The target was a mannose-6-phosphate isomerase-like protein (cupin superfamily) from Actinomycetes, possibly a single domain of it.

Target sequence: MNTPFLVRGANRERLTLDNRPAGIGASSAGQFVIRADGTATFDRHHHTTWEAWFIAAGFGAVAVGEHTFDVQPGDLVFTPPGVDHDITAVRGGAELRIFWITGETPDGTPPGHLHRDPVDAARHLVPAVPAPIEGAGDVR

Starting nanobody, numbered sequentially along the chain: QVQLQESGGGLVQPGGSLRLSCAASGSIDSFDELGWYRQPPGKQREWVATITRDGVIDYADSVKGRFAISRDNAKNTVYLQMNDLKPEDTAVYYCNAKEGGVKSWGQGTQVTVSS

The two are predicted to dock like this:
């Protein structure tokens, strides 16, 4: 059945491969918050899928590969496949609220979070870095 | 955003044991990972242990065989049992919950291993 689907981000719900309607070409979508006080931080990583961030509220800075952007509400940030992405600052307020959508892998499997920092990679079942995309690290 | 509160830290002699607890303000069932990190004096925060939603557990080499992570979903609580403690285990211990690319952190609890 190909029915409309609502994600209630306030309840920490998200679109996933398991719950998405047929024909939706996204592997995940939802919202998250990064906090200036350090109680919610971003885990710098990359994956084989593209990702888009919609800045819904707040001001800050994001990194996509070697580039850094100051961001504000209404901005869209696109991360190409294989490119590290991160949120490096929350400015002028308590939080940066972002909605995300992540594209599909070529074979429809879940993408993993891959890390180029050996310490972060060592704490997961994924390859250390940099490596071809493998299914072992995407238990998420 | 879930809020996390650590407890159970303290002063203990080498070879001793402590059990850390981390209470979450909401359900922990849906987090991709729950874990513990620590920050030794003058050093960067370092990973200690992770437990995934599916029950996969991993540890930093320096604590394997001595520490055990566990979770109680009914109590929304994550635990770290620390045995055979050594002076190098002295640190502020932080509870962590990860959902997607976002890590939620507690305020930390001090563990001091000293004679």
């Amino acid at each position: 059945m190909n029915t409309p689907f609502l994600v209630r981000g306030a309840n920490r719900e998200r679109l996933t491969l398991d719950n998405r309607p047929a024909g939706i070409g996204a592997s995940s979508a939802g919202q998250f918050v990064i906090r200036a006080d350090g109680t919610a931080t971003f885990d710098r990583h990359h994956h084989t899928t593209w990702e888009a961030w919609f800045i819904a509220a707040g001001f800050g800075a994001v990194a996509v590969g070697e580039h850094t952007f100051d961001v504000q509400p209404g901005d869209l940030v696109f991360t190409p496949p294989g490119v590290d992405h991160d949120i490096t600052a929350v400015r002028g307020g308590a939080e940066l609220r972002i909605f995300w959508i992540t594209g599909e892998t070529p074979d429809g499997t879940p993408p993993g979070h891959l890390h180029r920092d050996p310490v972060d990679a060592a704490r997961h079942l994924v390859p250390a870095v940099p490596a071809p995309i493998e299914g072992a690290g995407d238990v998420r | 955003q879930v809020q996390l509160q650590e407890s159970g830290g303290g002063l203990v002699q080498p070879g001793g044991s402590l059990r850390l607890s981390c209470a979450a303000s909401g359900s922990i069932d849906s987090f991709d990972e729950l874990g513990w990190y620590r920050q030794p004096p003058g050093k960067q925060r370092e990973w200690v242990a992770t437990i995934t939603r599916d029950g996969v557990i991993d540890y930093a080499d320096s604590v394997k065989g001595r520490f055990a992570i566990s979770r109680d979903n009914a109590k929304n609580t994550v635990y770290l049992q620390m045995n055979d403690l050594k002076p190098e285990d002295t640190a502020v211990y932080y509870c962590n919950a990860k959902e997607g690319g976002v890590k939620s952190w507690g305020q930390g609890t001090q563990v001091t291993v000293s004679s």

Every structure and outcome described here was computed, and none rests on a binding measurement.

The first mutant combined Asp32Ala in the nanobody's CDR1 with Ser104Gly in CDR3, and its predicted affinity was far lower than that of the starting design. It could not be placed reliably on the target. Asp32 had made no consistent contact and Ser104 had only grazed the target's Thr39 and Ala40, so lost contacts did not explain the result. The starting design remained the incumbent, the best design so far.

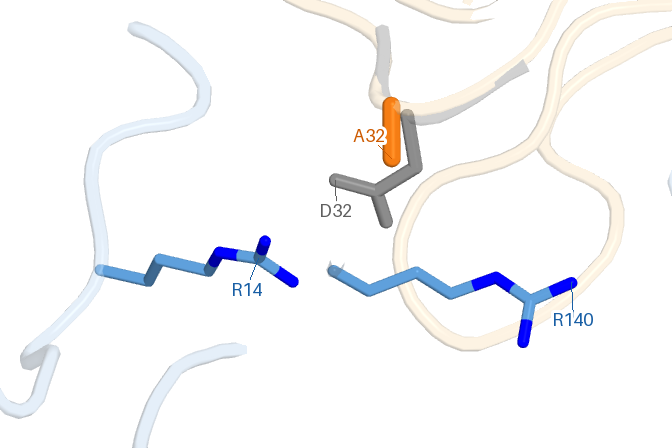
Asp32Ala, laid onto the earlier pose near target Arg14 and Arg140, with the old side chain in gray, the new one in orange and target residues in blue. The close-ups each come from a single predicted structure, whose polar contacts are dashed; the text goes by what most predictions agree on, which may be fewer bonds.

Gly101Arg and Val102Thr, neighbours in CDR3, were together predicted to destabilize the complex severely, and both were discarded. Gly101 had formed a backbone-to-backbone hydrogen bond with target Asp43, while Val102 had rested against target Phe32 and Ile34. The mutant had no dependable binding pose. An arginine may have been too large for the glycine's place, or threonine's hydroxyl ill suited to a hydrophobic patch, but the two effects could not be separated.

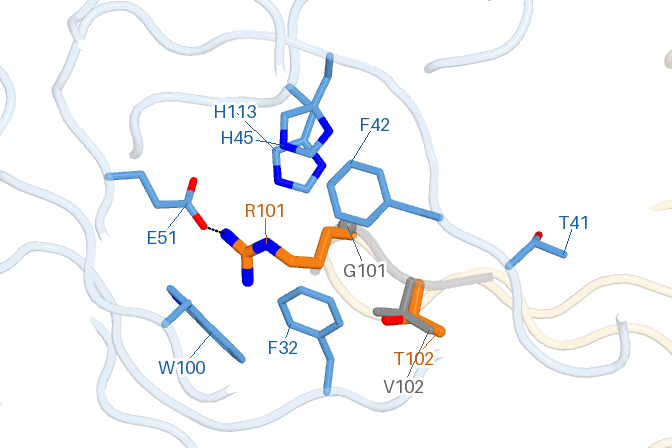
Gly101Arg and Val102Thr, with target Phe32, Phe42, His45 and His113 among the residues drawn.

A mutant carrying Ser30Asp and Glu33Arg in CDR1 was far inferior by the score. In the incumbent, Ser30 hydrogen-bonded to target Arg12 and Glu33 formed a salt bridge with target Arg123. Reversing the charge at position 33 could have turned that attraction into repulsion, although no trustworthy pose emerged in which to check this. The incumbent was unchanged.

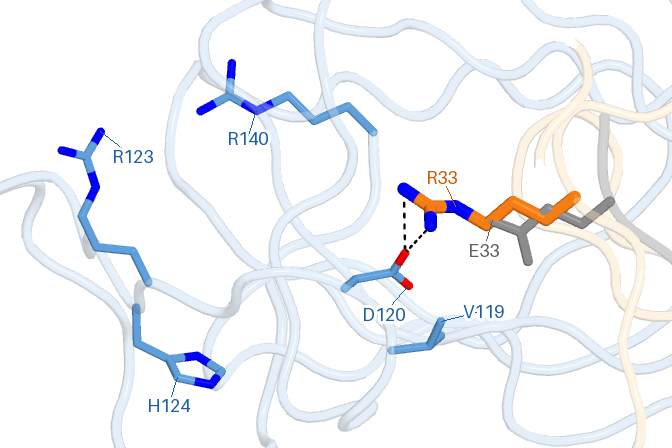
Glu33Arg, shown with target Asp120, Arg123 and His124.

Predicted affinity was also much lower with Val102Arg and Lys103Arg in CDR3, and the starting design was again retained. Lys103 had bonded to target Thr41 through its backbone and formed a salt bridge with target Asp43, while lying near the like-charged target Arg123. Arginine preserved the charge at 103 but put a long, charged group in place of a valine that had occupied a hydrophobic site. That seemed the more disruptive replacement, though the mutant's pose was too uncertain to confirm it.

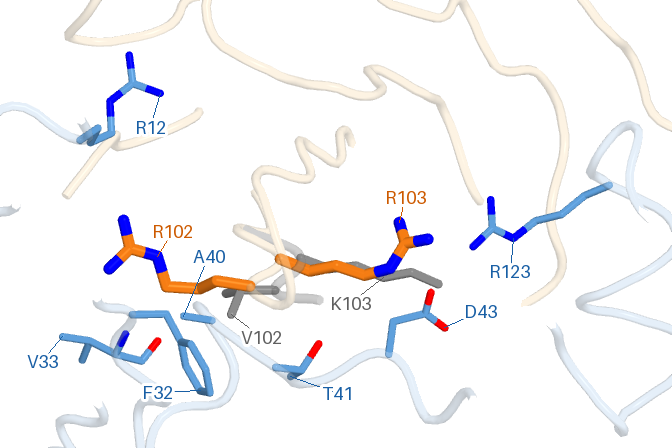
Val102Arg and Lys103Arg, laid onto the earlier pose beside target Phe32, Thr41, Asp43 and Arg123.

Gly26Asp in CDR1 and Gly100Asp in CDR3 were jointly predicted to stabilize the complex. Position 26, previously without a lasting contact, now formed a salt bridge with target Arg12. Gly100 had only brushed target Arg14 and His113, whereas Asp100 lay against target Arg14 and Trp100 and formed a salt bridge with the arginine. Elsewhere, the nanobody's Thr52 met target Leu125 and its Lys98 hydrogen-bonded to target His124. Pairing two loop arginines with carboxylates plausibly accounted for the gain, although the share of each was unknown. This mutant became the incumbent.

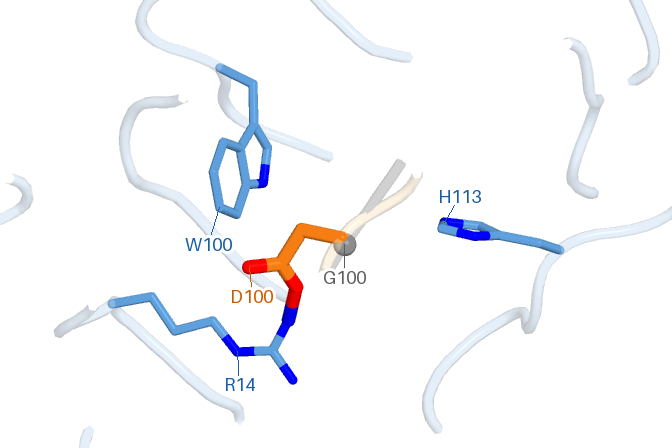
Gly100Asp, shown with target Arg14, Trp100 and His113.

The single CDR1 replacement Glu33Phe was inferior by the score and was not kept. In the new incumbent, Glu33 made only marginal contact with target His124, and the phenylalanine found no stable partner at all, while the nanobody's Val102 gained contact with target Ala40. These small differences did little to explain the loss. An aromatic ring may simply have been a poor match for this largely polar stretch of the target.

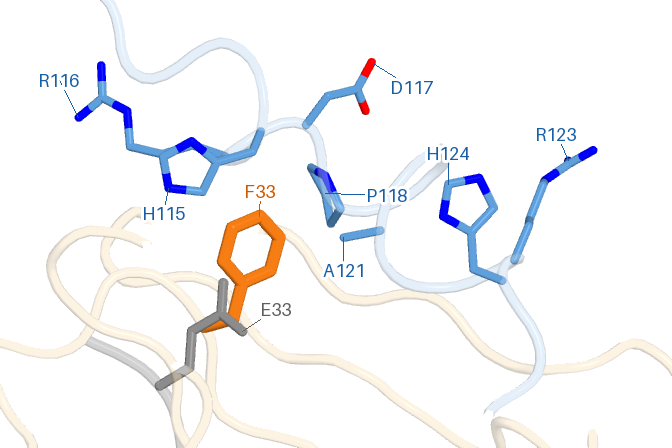
Glu33Phe, shown with the target segment that includes His115, Arg116, Arg123 and His124.

With Lys103Asp alone in CDR3, predicted affinity was higher. The backbone hydrogen bond to target Thr41 survived, but the side chain no longer rested on target Asp43, and the nanobody's Lys98 lost its packing on Asp43 and its hydrogen bond to target His124. One like-charge pairing was exchanged for another, since the lysine had been near target Arg123 and the aspartate was near Asp43. The contacts therefore gave no clear reason for the gain. A more negative loop may have better suited a surface bearing several arginines. Asp103 was carried forward.

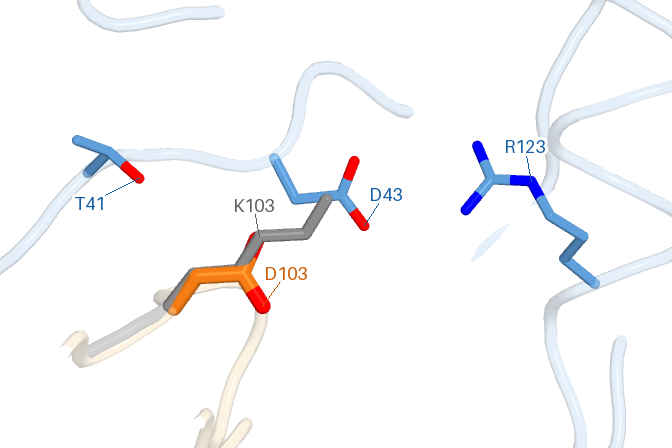
Lys103Asp, shown with target Thr41, Asp43 and Arg123.

Phe31Met and Asp32Pro in CDR1 left predicted affinity essentially unchanged. Methionine only skimmed target Arg12, against which the phenylalanine had lain, and proline gave up the salt bridge that Asp32 had by then formed with target Arg14. The nanobody's Lys98 also lost its salt bridge to target Asp43, and its Val102 left target Phe42. In return, its Gln1 hydrogen-bonded to target Val33 and Arg35, its Asp26 packed against Arg12, and its Arg53 was no longer near the like-charged Arg14. Gains and losses apparently balanced, and the incumbent stood.

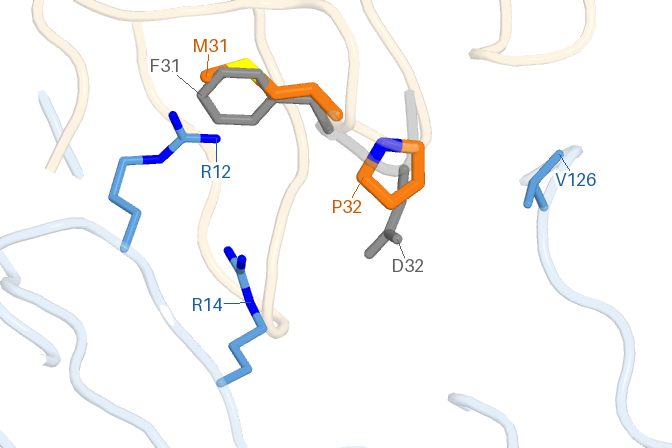
Phe31Met and Asp32Pro, shown with target Arg12, Arg14 and Val126.

The pairing of Asp26Asn in CDR1 with Val102Leu in CDR3 was predicted to destabilize the complex and was set aside. The neutral asparagine still touched target Arg12 but could not form the salt bridge. Leucine kept the valine's contacts with target Phe32 and Phe42 while losing Ile34. The pose shifted, and the nanobody also lost the backbone hydrogen bond from Ser27 to Arg12 and the packing of Asp100 on target Trp100. Either the missing charge or the longer, differently branched side chain could have been responsible.

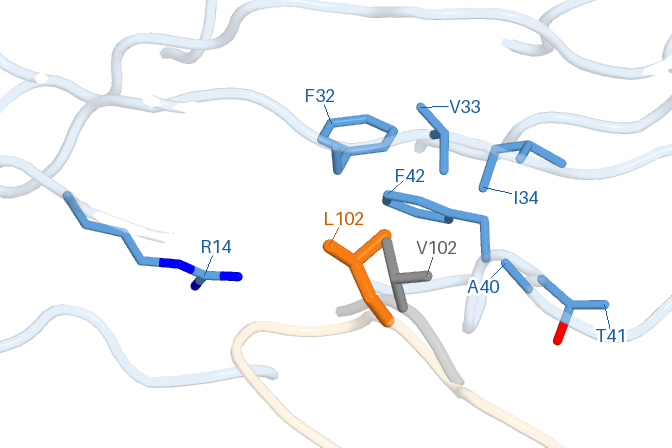
Val102Leu, shown with target Phe32, Ile34, Ala40 and Phe42.

Gly101Asp together with Asp103Leu, both in CDR3, gave a far lower predicted affinity, and neither was adopted. Both positions kept their backbone hydrogen bonds. Asp101 added contacts with target Phe42, His45 and His113, hydrogen-bonding to both histidines, but it came close to the like-charged target Glu51. Leu103 rested on target Asp43, the pose moved, and the nanobody's Val102 lost contact with Phe42. The added contacts evidently did not compensate, perhaps because of repulsion from Glu51 or the removal of the favourable aspartate at 103.

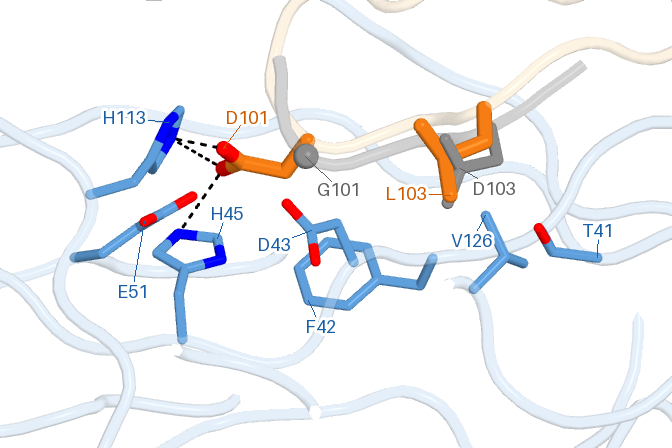
Gly101Asp and Asp103Leu, with target Phe42, Asp43, His45, Glu51 and His113 among the residues drawn.

Glu33Asp in CDR1, combined with the reversion Asp103Lys, proved inferior by the score. In the incumbent, Glu33 hydrogen-bonded to the backbone of target Leu125, whereas the shorter aspartate only grazed target His124. Lys103 formed a salt bridge with target Asp43 and the nanobody's Lys98 packed there again, although Val102 lost target Phe42. The result agreed with the earlier preference for aspartate at 103, despite the lysine's attractive-looking ion pair, and the shorter reach at 33 may have contributed. The incumbent was retained.

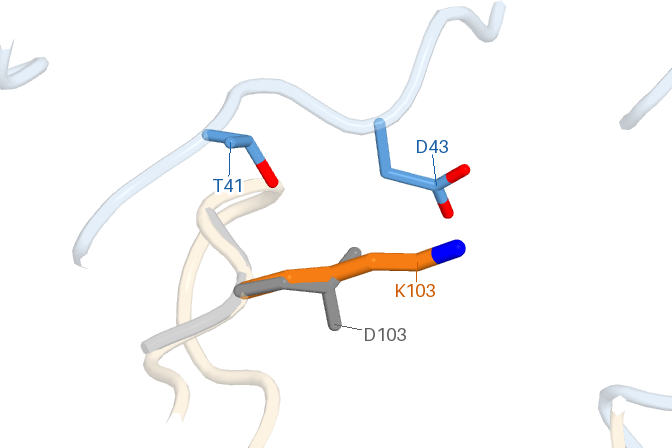
Asp103Lys, shown with target Thr41 and Asp43.

Asp32Leu in CDR1 and Asp103Phe in CDR3 were predicted to destabilize the complex greatly, and were dropped. Leu32 lost the salt bridge to target Arg14 and found no steady contact in its place. Phe103 kept the backbone bond to target Thr41 and lay against target Asp43. In the altered pose, the nanobody's Ser27 lost its bond to target Arg12, and Val102 traded target Phe42 for Ala40. Because other mutants dispensed with Asp32 at no net cost, suspicion fell more on the hydrophobic residue at 103, though this was not tested alone.

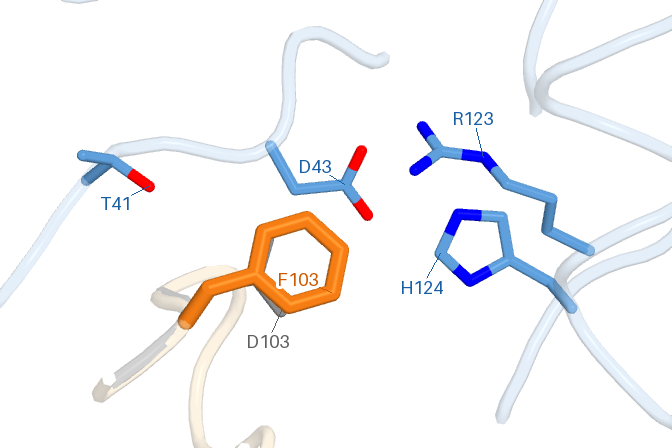
Asp103Phe, shown with target Thr41, Asp43, Arg123 and His124.

Predicted affinity was lower for the double reversion Asp26Gly and Asp103Lys, so both aspartates stayed. Glycine retained only a glancing contact with target Arg12 in place of the salt bridge. The nanobody's Lys103 and Lys98 both packed against target Asp43, but this did not rescue the mutant. The outcome was consistent with a preference for negative charge at these positions, without isolating the value of Asp26.

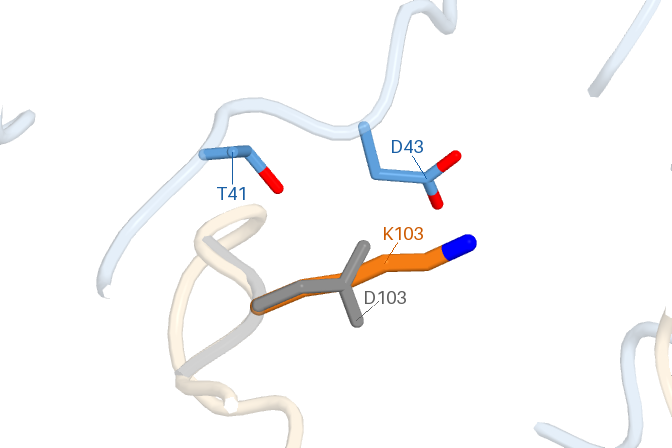
Asp103Lys, drawn beside target Thr41 and Asp43.

The CDR1 mutant bearing Ser30Trp and Asp32Ser was superior by the score. Ser30 had hydrogen-bonded to target Arg12, and the tryptophan instead packed against it. Ser32 relinquished the salt bridge with target Arg14 and only lightly touched target Val126. The nanobody also lost the bonds from Ser27 and Glu99 to Arg12 and the contact of Val102 with target Phe42. An indole ring can interact favourably with an arginine's flat, charged group, which may have outweighed these losses, but neither replacement was tried alone. Both entered the incumbent.

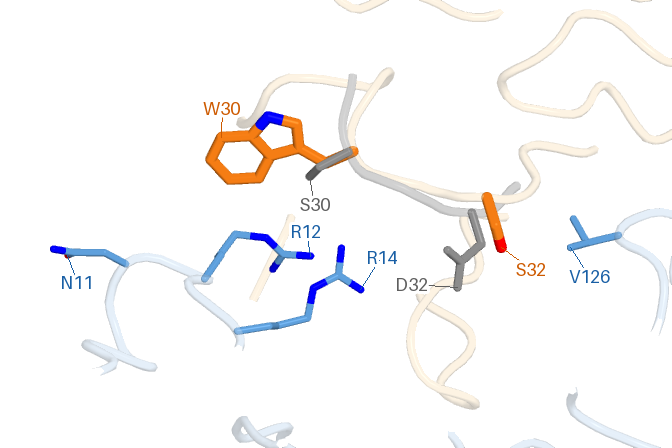
Ser30Trp and Asp32Ser, shown with target Asn11, Arg12, Arg14 and Val126.

Introducing Phe31Thr in CDR1 and Ser104Arg in CDR3 gave a lower predicted affinity, and the incumbent was kept. Position 31 made scant contact with target Arg12 before and after, and Arg104 merely brushed target Phe32 as well as the Thr39 and Ala40 that serine had grazed. The nanobody's Gln1 gained contact with target Val33 and Ser27 recovered its bond to Arg12, but Trp30 exchanged Arg12 for target Pro132. The loss may thus have been indirect, arising from the displaced tryptophan, or may have reflected the added positive charge.

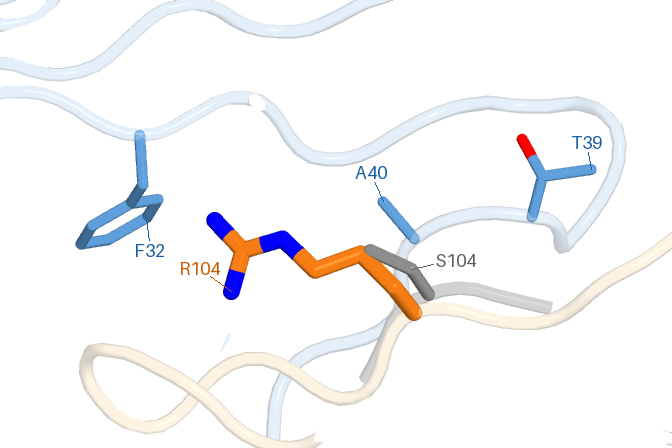
Ser104Arg, shown with target Phe32, Thr39 and Ala40.

The best design overall carried Gly26Asp, Ser30Trp, Asp32Ser, Gly100Asp and Lys103Asp. Its predicted affinity was far higher than that of the starting nanobody, although its interface was modelled with only moderate confidence.

Final sequence: QVQLQESGGGLVQPGGSLRLSCAASDSIDWFSELGWYRQPPGKQREWVATITRDGVIDYADSVKGRFAISRDNAKNTVYLQMNDLKPEDTAVYYCNAKEDGVDSWGQGTQVTVSS

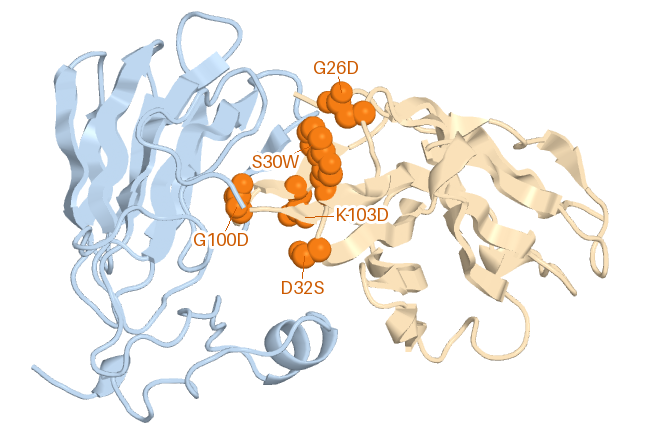
The whole final complex, with the target in pale blue, the nanobody in pale orange and the side chains that differ from the start as orange spheres.

The predictions favoured a binder that paired its backbone with the target's edge from Thr39 to Asp43, through Gly101, Asp103 and framework Trp105. Along that segment they favoured glycine at 101, a compact hydrophobic valine at 102 against target Phe32 and Ile34, and aspartate over lysine at 103, with nearby Lys98 supplying the salt bridge to Asp43. Target Arg14 was best met by the acidic Glu99 and Asp100, and target Arg12 by the acidic Asp26 and aromatic Trp30. Glu33 provided the length and polarity to reach the backbone of target Leu125 and Val126, while Thr50, Thr52 and Asp58 of CDR2 rested on Leu125.

The predictions disfavoured added positive charge in CDR3, larger residues at 101, departures from Val102 or Glu33, and bulky hydrophobic groups at 103. Most of these replacements were made in pairs, so the firmest single-position preferences were for aspartate over lysine at 103 and glutamate over phenylalanine at 33.